Client: An arginine near the start of my target, archaeal ribonuclease P protein component 1, meets side chains from several parts of my nanobody.

The target is MQLNRKDVIRSELIGTTIKIVDSKNPSLIGNEGKIIDETKNSFKIAYNDKTKVVLKEQITFDIKFKNQTIRVDGKLFVGKPEDRIKK

The starting nanobody is EVQLQASGGGLVQPGGSLRLSCAASGIDIDDYFMSWYRQAPGKQREVVATILKNLLLIYQDSVEGRFTISRDMAKNTVYLQMNSLKPEDTAVYFCNADLVSEPGVEYWGQGTQVTVSS

The two are predicted to dock like this:
Amino acid sequence: MQLNRKDVIRSELIGTTIKIVDSKNPSLIGNEGKIIDETKNSFKIAYNDKTKVVLKEQITFDIKFKNQTIRVDGKLFVGKPEDRIKK
Amino acid sequence: EVQLQASGGGLVQPGGSLRLSCAASGIDIDDYFMSWYRQAPGKQREVVATILKNLLLIYQDSVEGRFTISRDMAKNTVYLQMNSLKPEDTAVYFCNADLVSEPGVEYWGQGTQVTVSS
């Protein structure tokens, strides 16, 4: 049975730990935290004792999932889960 | 008729490099999850890397940092650059296209053999 690669883009990411690996805002690069809230255009990310709201379109981030590394351009997650697959 | 033509395999020593190519016809690769799978003798076929529109890249952890999946839209072609090859990378490699809009609509290429040994 093979892992379904499509589950990532159809899922809400709340509860997922991500690492920002690229951004036009270089102060975000290297930040690793848990997504605690998500809007159409943004993630709210918890880092230790702080939170930060980042625009999805401004970041590229990594997710670790089982024995895979998934690198995502945040533009792919703009919009609701049901709308993402159409693009 | 949909065709995925995989090429670029060969025999290399450990630490060597190869670049696999998957030239697609009959589909626009921009509409598909494009993947490389591999299968060693007696083992299950496993996904190695997947790309969607340069926006989503998925690597099996055993190849992350060593292999790079990429695309050339002008040639409708997907590549797998394989660096720092190890004997455990020895397998037949297959190109796969899986339609984003309709799960289960898949196409497979013929395999290309990669052998890593002294």

Consultant: That is the target's R5, in a helix. Numbering is sequential along each chain, not by antibody convention. Mutations are always in the binder, and the residues they contact are the target's. Structures and binding outcomes alike are computed, not measured.

Client: Take F33L with L55F. F33 in CDR1 rests against K6 and I9. L55 in CDR2 bonds backbone to backbone with D73 and lies against D73 and L76. True or false: this variant binds more weakly.

Consultant: True, it is predicted to be weaker. F55 keeps the same contacts, while L33 meets R5 and K6 but misses I9. The lost ring may matter, though either mutation could be responsible.

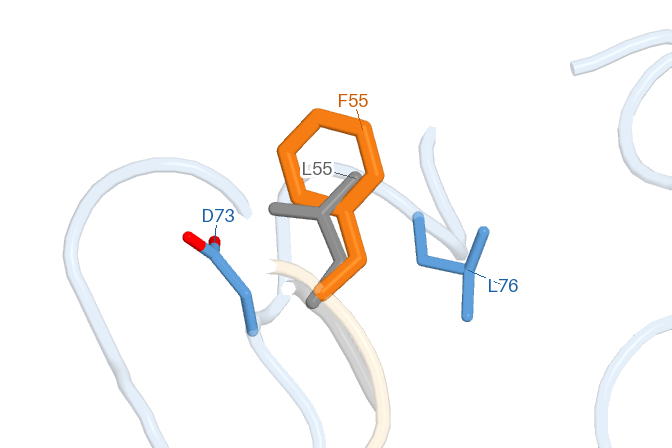
L55F beside the target's D73 and L76, with the old side chain gray, the new one orange and target residues blue. Dashes in these pictures mark polar contacts in a single prediction; a bond that most other predictions lack is treated as absent in the text.

Client: Y59 in CDR2 has a backbone hydrogen bond to T69. Is Y59T stronger or weaker than the baseline, our best design so far?

Consultant: Stronger, by prediction, so it becomes the baseline. The bond persists, and the binder's E64 gains a salt bridge to the target's K64. Threonine favors strands, which may steady this pairing.

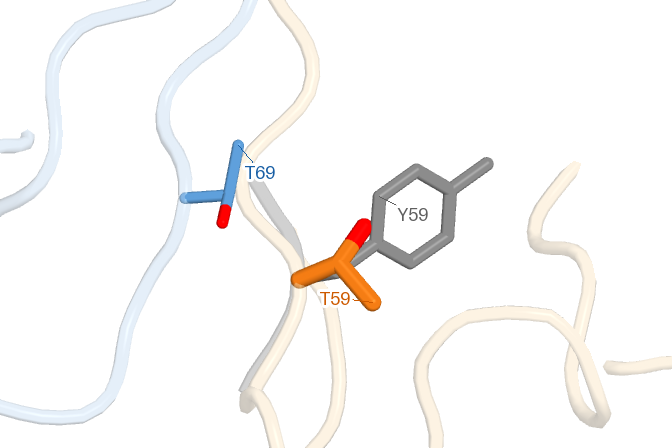
Y59T beside the target's T69.

Client: Evaluate T59Y with P103S. T59 holds that backbone bond, and P103 in CDR3 grazes R10.

Consultant: Predicted affinity decreases. S103 only brushes K6, and the E64 bridge disappears, although R5 gains contacts. Undoing the threonine plausibly explains the loss.

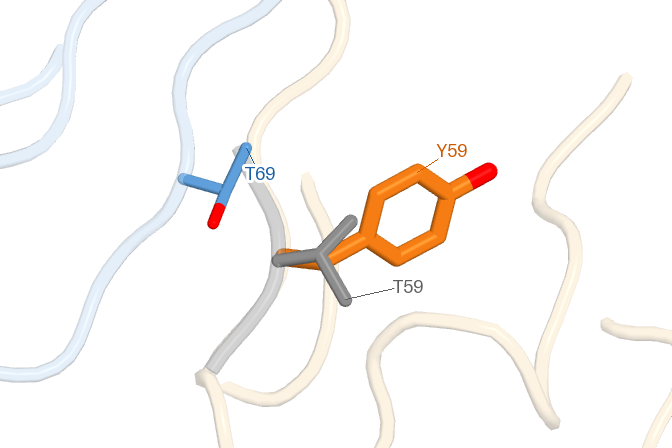
T59Y beside the target's T69.

Client: What consequence do L55V and V100P have? L55 lies on D73 and L76, and V100 in CDR3 has a backbone bond to R10.

Consultant: Predicted binding becomes far weaker, with no reliable pose. Proline restricts the backbone and lacks an amide hydrogen, while valine has less reach than leucine. Either could be the cause.

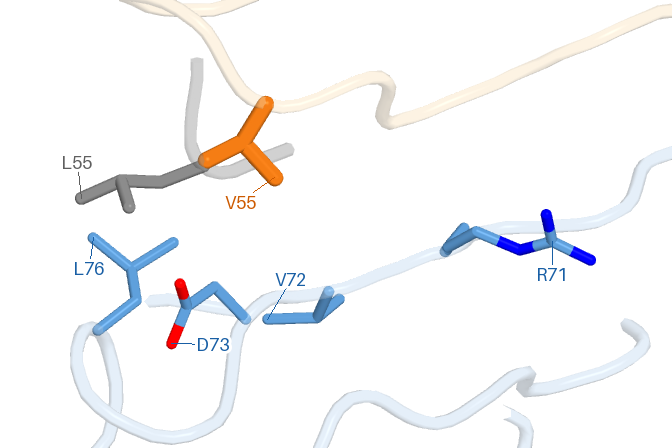
L55V laid onto the earlier pose, near the target's R71, V72, D73 and L76.

Client: S101 and P103 in CDR3 both graze R10. Briefly, how do S101E and P103D change binding?

Consultant: They leave predicted binding about as is, and the baseline stays. D103 forms salt bridges with K6 and R10, E101 brushes I85 and K86, and V100 loses its bond to R10. The cost of pulling charges from water may offset the bridges.

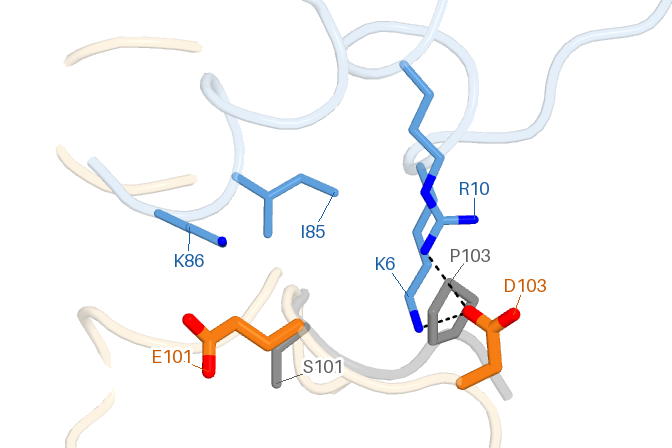
P103D and S101E near the target's K6, R10, I85 and K86.

Client: Consider T59W with P103Y, again replacing the T69 partner and the proline near R10. True or false: binding weakens.

Consultant: False, it is predicted to strengthen, and both mutations are kept. W59 retains the backbone bond and covers T69 and R71. Y103 lies against K6 and R10 and hydrogen-bonds to D7 and R10. Rings suit the long carbon stems of lysine and arginine, so both may contribute.

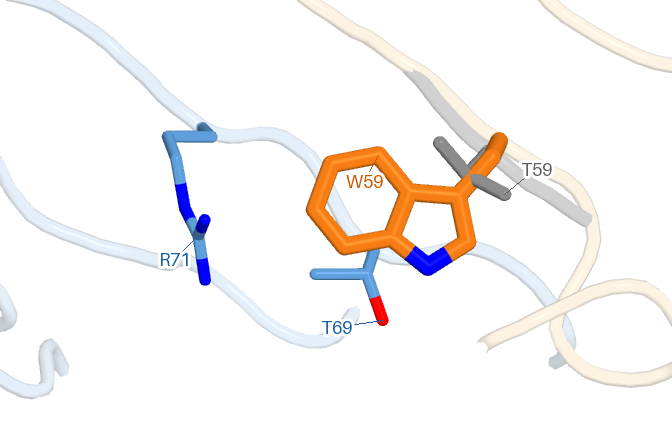
T59W beside the target's T69 and R71.

Client: W59 covers T69 and R71, and D98 in CDR3 forms salt bridges with R5 and K6. Is W59F with D98E stronger or weaker?

Consultant: Weaker in the model. E98 keeps both bridges, but F59 retains only the backbone bond. The smaller ring probably covers too little.

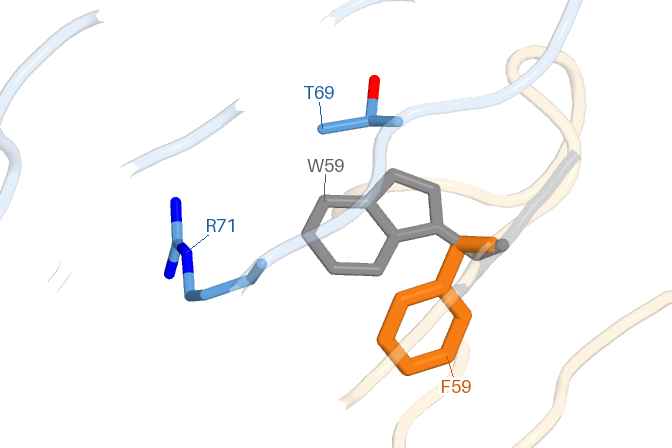
W59F beside the target's T69 and R71.

Client: Evaluate L57I with W59Y. L57 in CDR2 pairs its backbone with R71, which W59 also touches.

Consultant: Predicted affinity falls sharply. Both backbone bonds survive, but Y59 lacks tryptophan's packing, and Y103 no longer lies against R10. Backbone pairing alone seems insufficient.

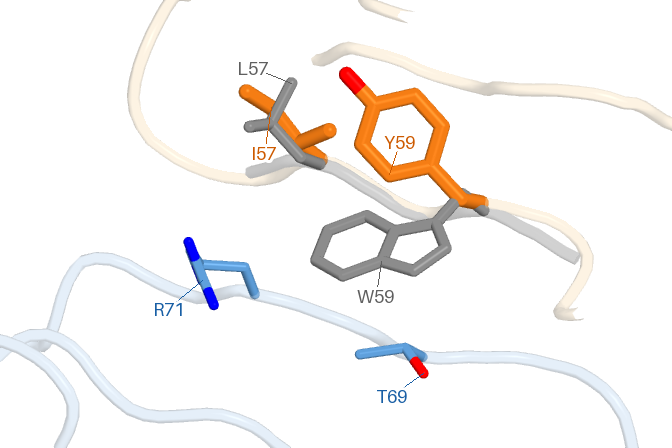
W59Y and L57I beside the target's T69 and R71.

Client: What follows from W59Y with Y103D? These replace the rings on T69 and R71 and on K6, D7 and R10.

Consultant: Binding is expected to weaken. Y59 keeps just its backbone bond, and D103 forms salt bridges with K6 and R10. Those apparently cannot repay the packing lost at both positions.

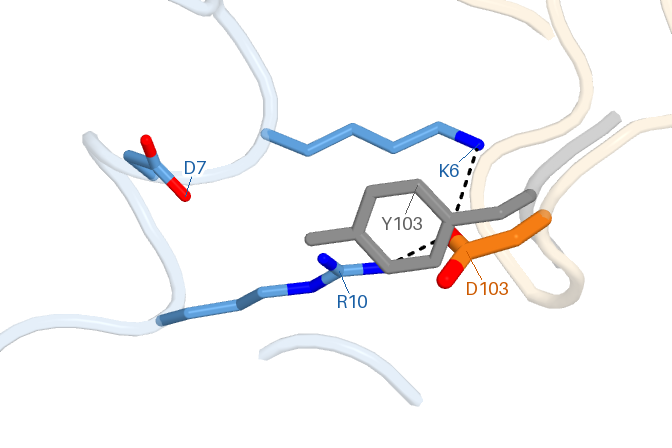
Y103D near the target's K6, D7 and R10.

Client: F33 now rests on R5 and K6, and W59 on T69 and R71. How do F33E and W59E change binding?

Consultant: They severely erode predicted binding, leaving no trustworthy pose. Although these patches are positive, they seem to need nonpolar cover more than an opposite charge.

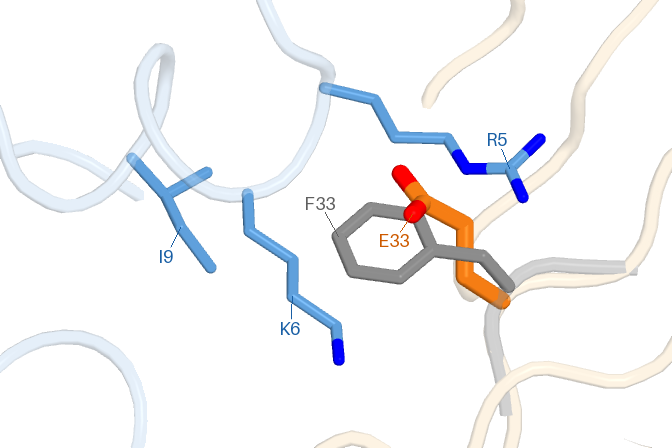
F33E laid onto the earlier pose, near the target's R5, K6 and I9.

Client: K53 in CDR2 skims K87, while W59 covers T69 and R71. True or false: K53M with W59Y weakens binding.

Consultant: True, and the predicted drop is large. M53 finds no lasting contact, and Y59 loses the packing. The binder's T50, L56 and Y103 also lose contacts, suggesting a wider loosening.

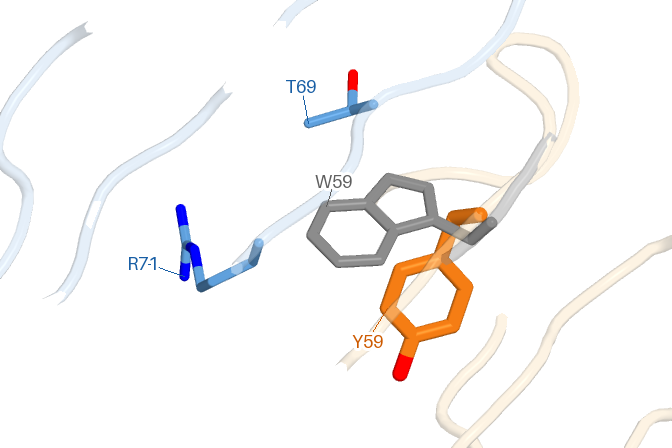
W59Y beside the target's T69 and R71.

Client: F33 meets R5 and K6, and I58 in CDR2 sits against R5, Q68 and I70. Is F33L with I58T stronger or weaker?

Consultant: Much weaker, the model suggests. The pose shifts, L33 holds only K6, and T58 merely brushes T69 and I70. Both leave R5, so smaller side chains probably underfill the space between helix and strand.

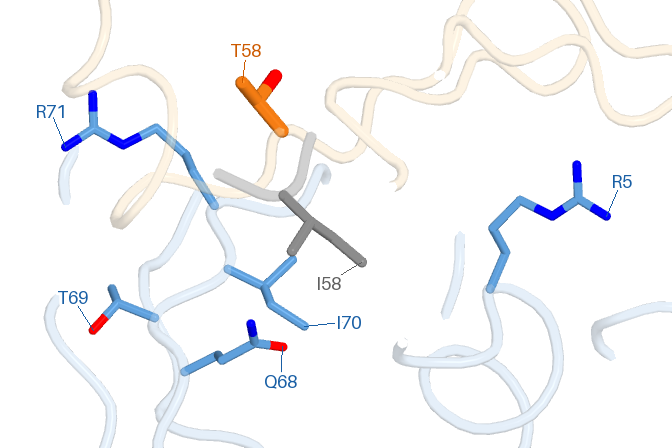
I58T near the target's R5, Q68, T69, I70 and R71.

Client: Evaluate S35T with D98L. S35 in CDR1 hydrogen-bonds to R5, and D98 bridges to R5 and K6.

Consultant: Predicted affinity increases, giving a new baseline. T35 keeps the bond, and L98 nestles against R5 and K6. A few contacts go elsewhere, but F33 regains I9, and the binder's R45 and S101 gain backbone bonds to Q2 and K6. Covering the stems may beat pairing the charges here, though T35 could share the credit.

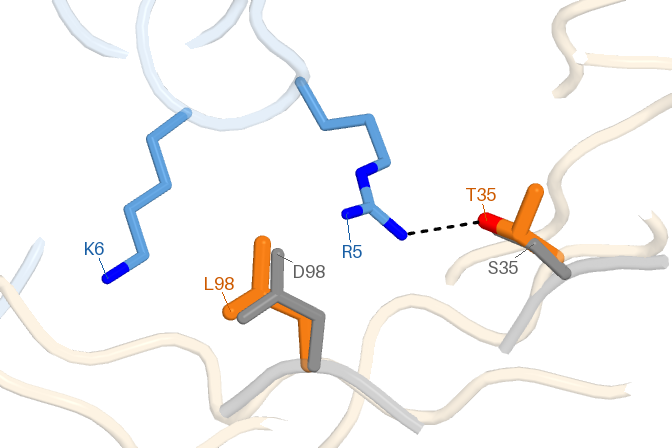
D98L and S35T beside the target's R5 and K6.

Client: In CDR3, N96 hydrogen-bonds to R5, and S101 has that bond to K6. What consequence do N96D and S101K have?

Consultant: Modelled binding becomes weaker. D96 forms a salt bridge with R5, but K101 loses the K6 bond and only skims I85, K86 and K87. Repulsion from those lysines may contribute.

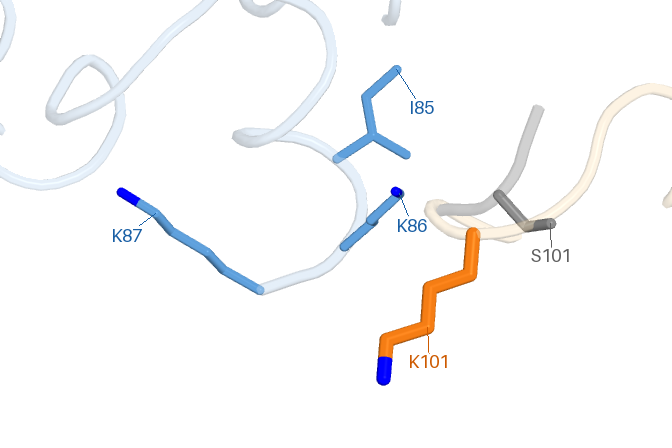
S101K near the target's I85, K86 and K87.

Client: T35 bonds to R5, and L57 pairs with R71's backbone. How do T35W and L57D change binding?

Consultant: Predicted binding erodes badly, and no dependable pose emerges. Tryptophan probably crowds R5, and aspartate is a poor strand former, but their effects cannot be separated.

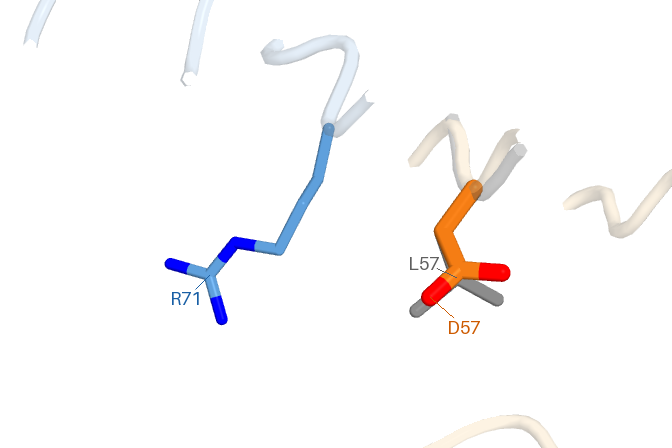
L57D beside the target's R71.

Client: S101G alone changes the serine bonded to K6. True or false: it weakens binding.

Consultant: True, according to the prediction. G101 makes backbone bonds to K6 and R10, while R45 loses Q2. The contacts do not clearly explain this, though glycine may make the loop too flexible.

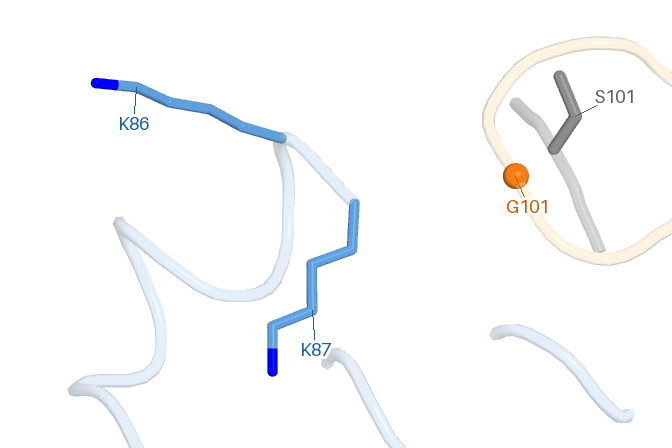
S101G near the target's K86 and K87.

Client: W59 covers T69 and R71, and L98 covers R5 and K6. Is W59Y with L98D stronger or weaker?

Consultant: Far weaker by prediction. Y59 keeps only the backbone bond, D98 bridges only to K6, and N96 loses R5. Uncovering both patches is the likely cost.

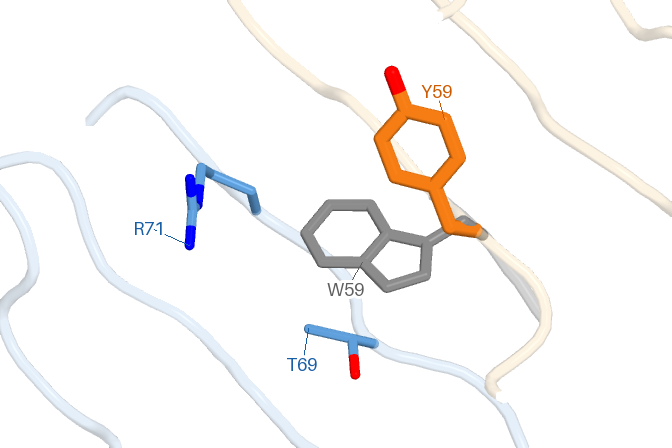
W59Y beside the target's T69 and R71.

Client: Evaluate F33V with G104E. F33 spans R5, K6 and I9, and G104 in CDR3 grazes K6.

Consultant: Expected affinity decreases greatly. E104 gains a salt bridge to K6, but V33 reaches only R5, which loses the binder's T35 and T50. Valine is probably too small, although replacing glycine could also strain the loop.

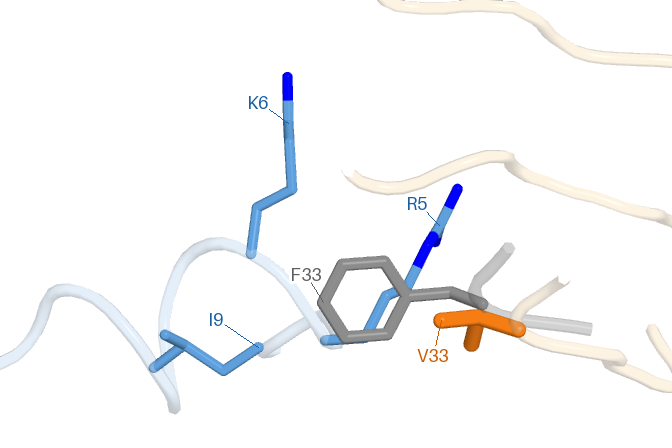
F33V near the target's R5, K6 and I9.

Client: Which design is best overall?

Consultant: The one carrying S35T, Y59W, D98L and P103Y, predicted to bind far better than the start, with a confidently modelled interface.

Its sequence is EVQLQASGGGLVQPGGSLRLSCAASGIDIDDYFMTWYRQAPGKQREVVATILKNLLLIWQDSVEGRFTISRDMAKNTVYLQMNSLKPEDTAVYFCNALLVSEYGVEYWGQGTQVTVSS

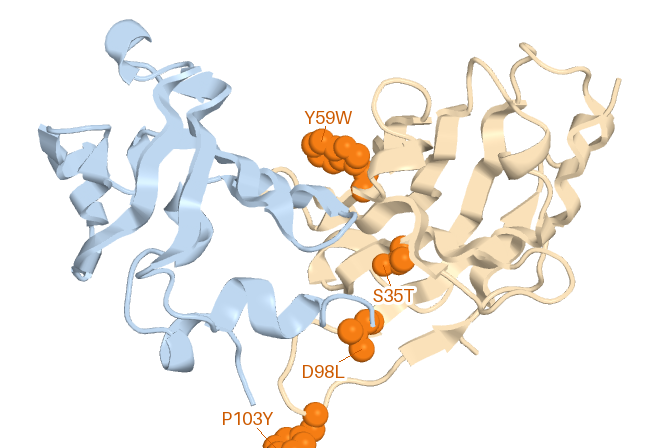
The final complex, with the target pale blue, the binder pale orange and side chains that differ from the start as orange spheres.

Client: What does this target want from a binder?

Consultant: At the target's helix, the predictions favor nonpolar cover from F33 and L98 over R5 and K6, with F33 also reaching I9. The binder's T35, Y37, N96 and E106 give R5 polar partners. Serine suits position 101, and tyrosine may help at 103, though it is not among the final model's main contacts.

Along the target's strand, they favor backbone pairing from L55, L57, W59 and D61, with hydrophobic bulk at 58 and tryptophan over T69 and R71.

They disfavor shrinking F33, W59 or I58, loosening CDR3 with glycine, and trading packing for acidic side chains just because the target is positive. Most mutations come in pairs, so these preferences are firmer as a pattern than at any single position.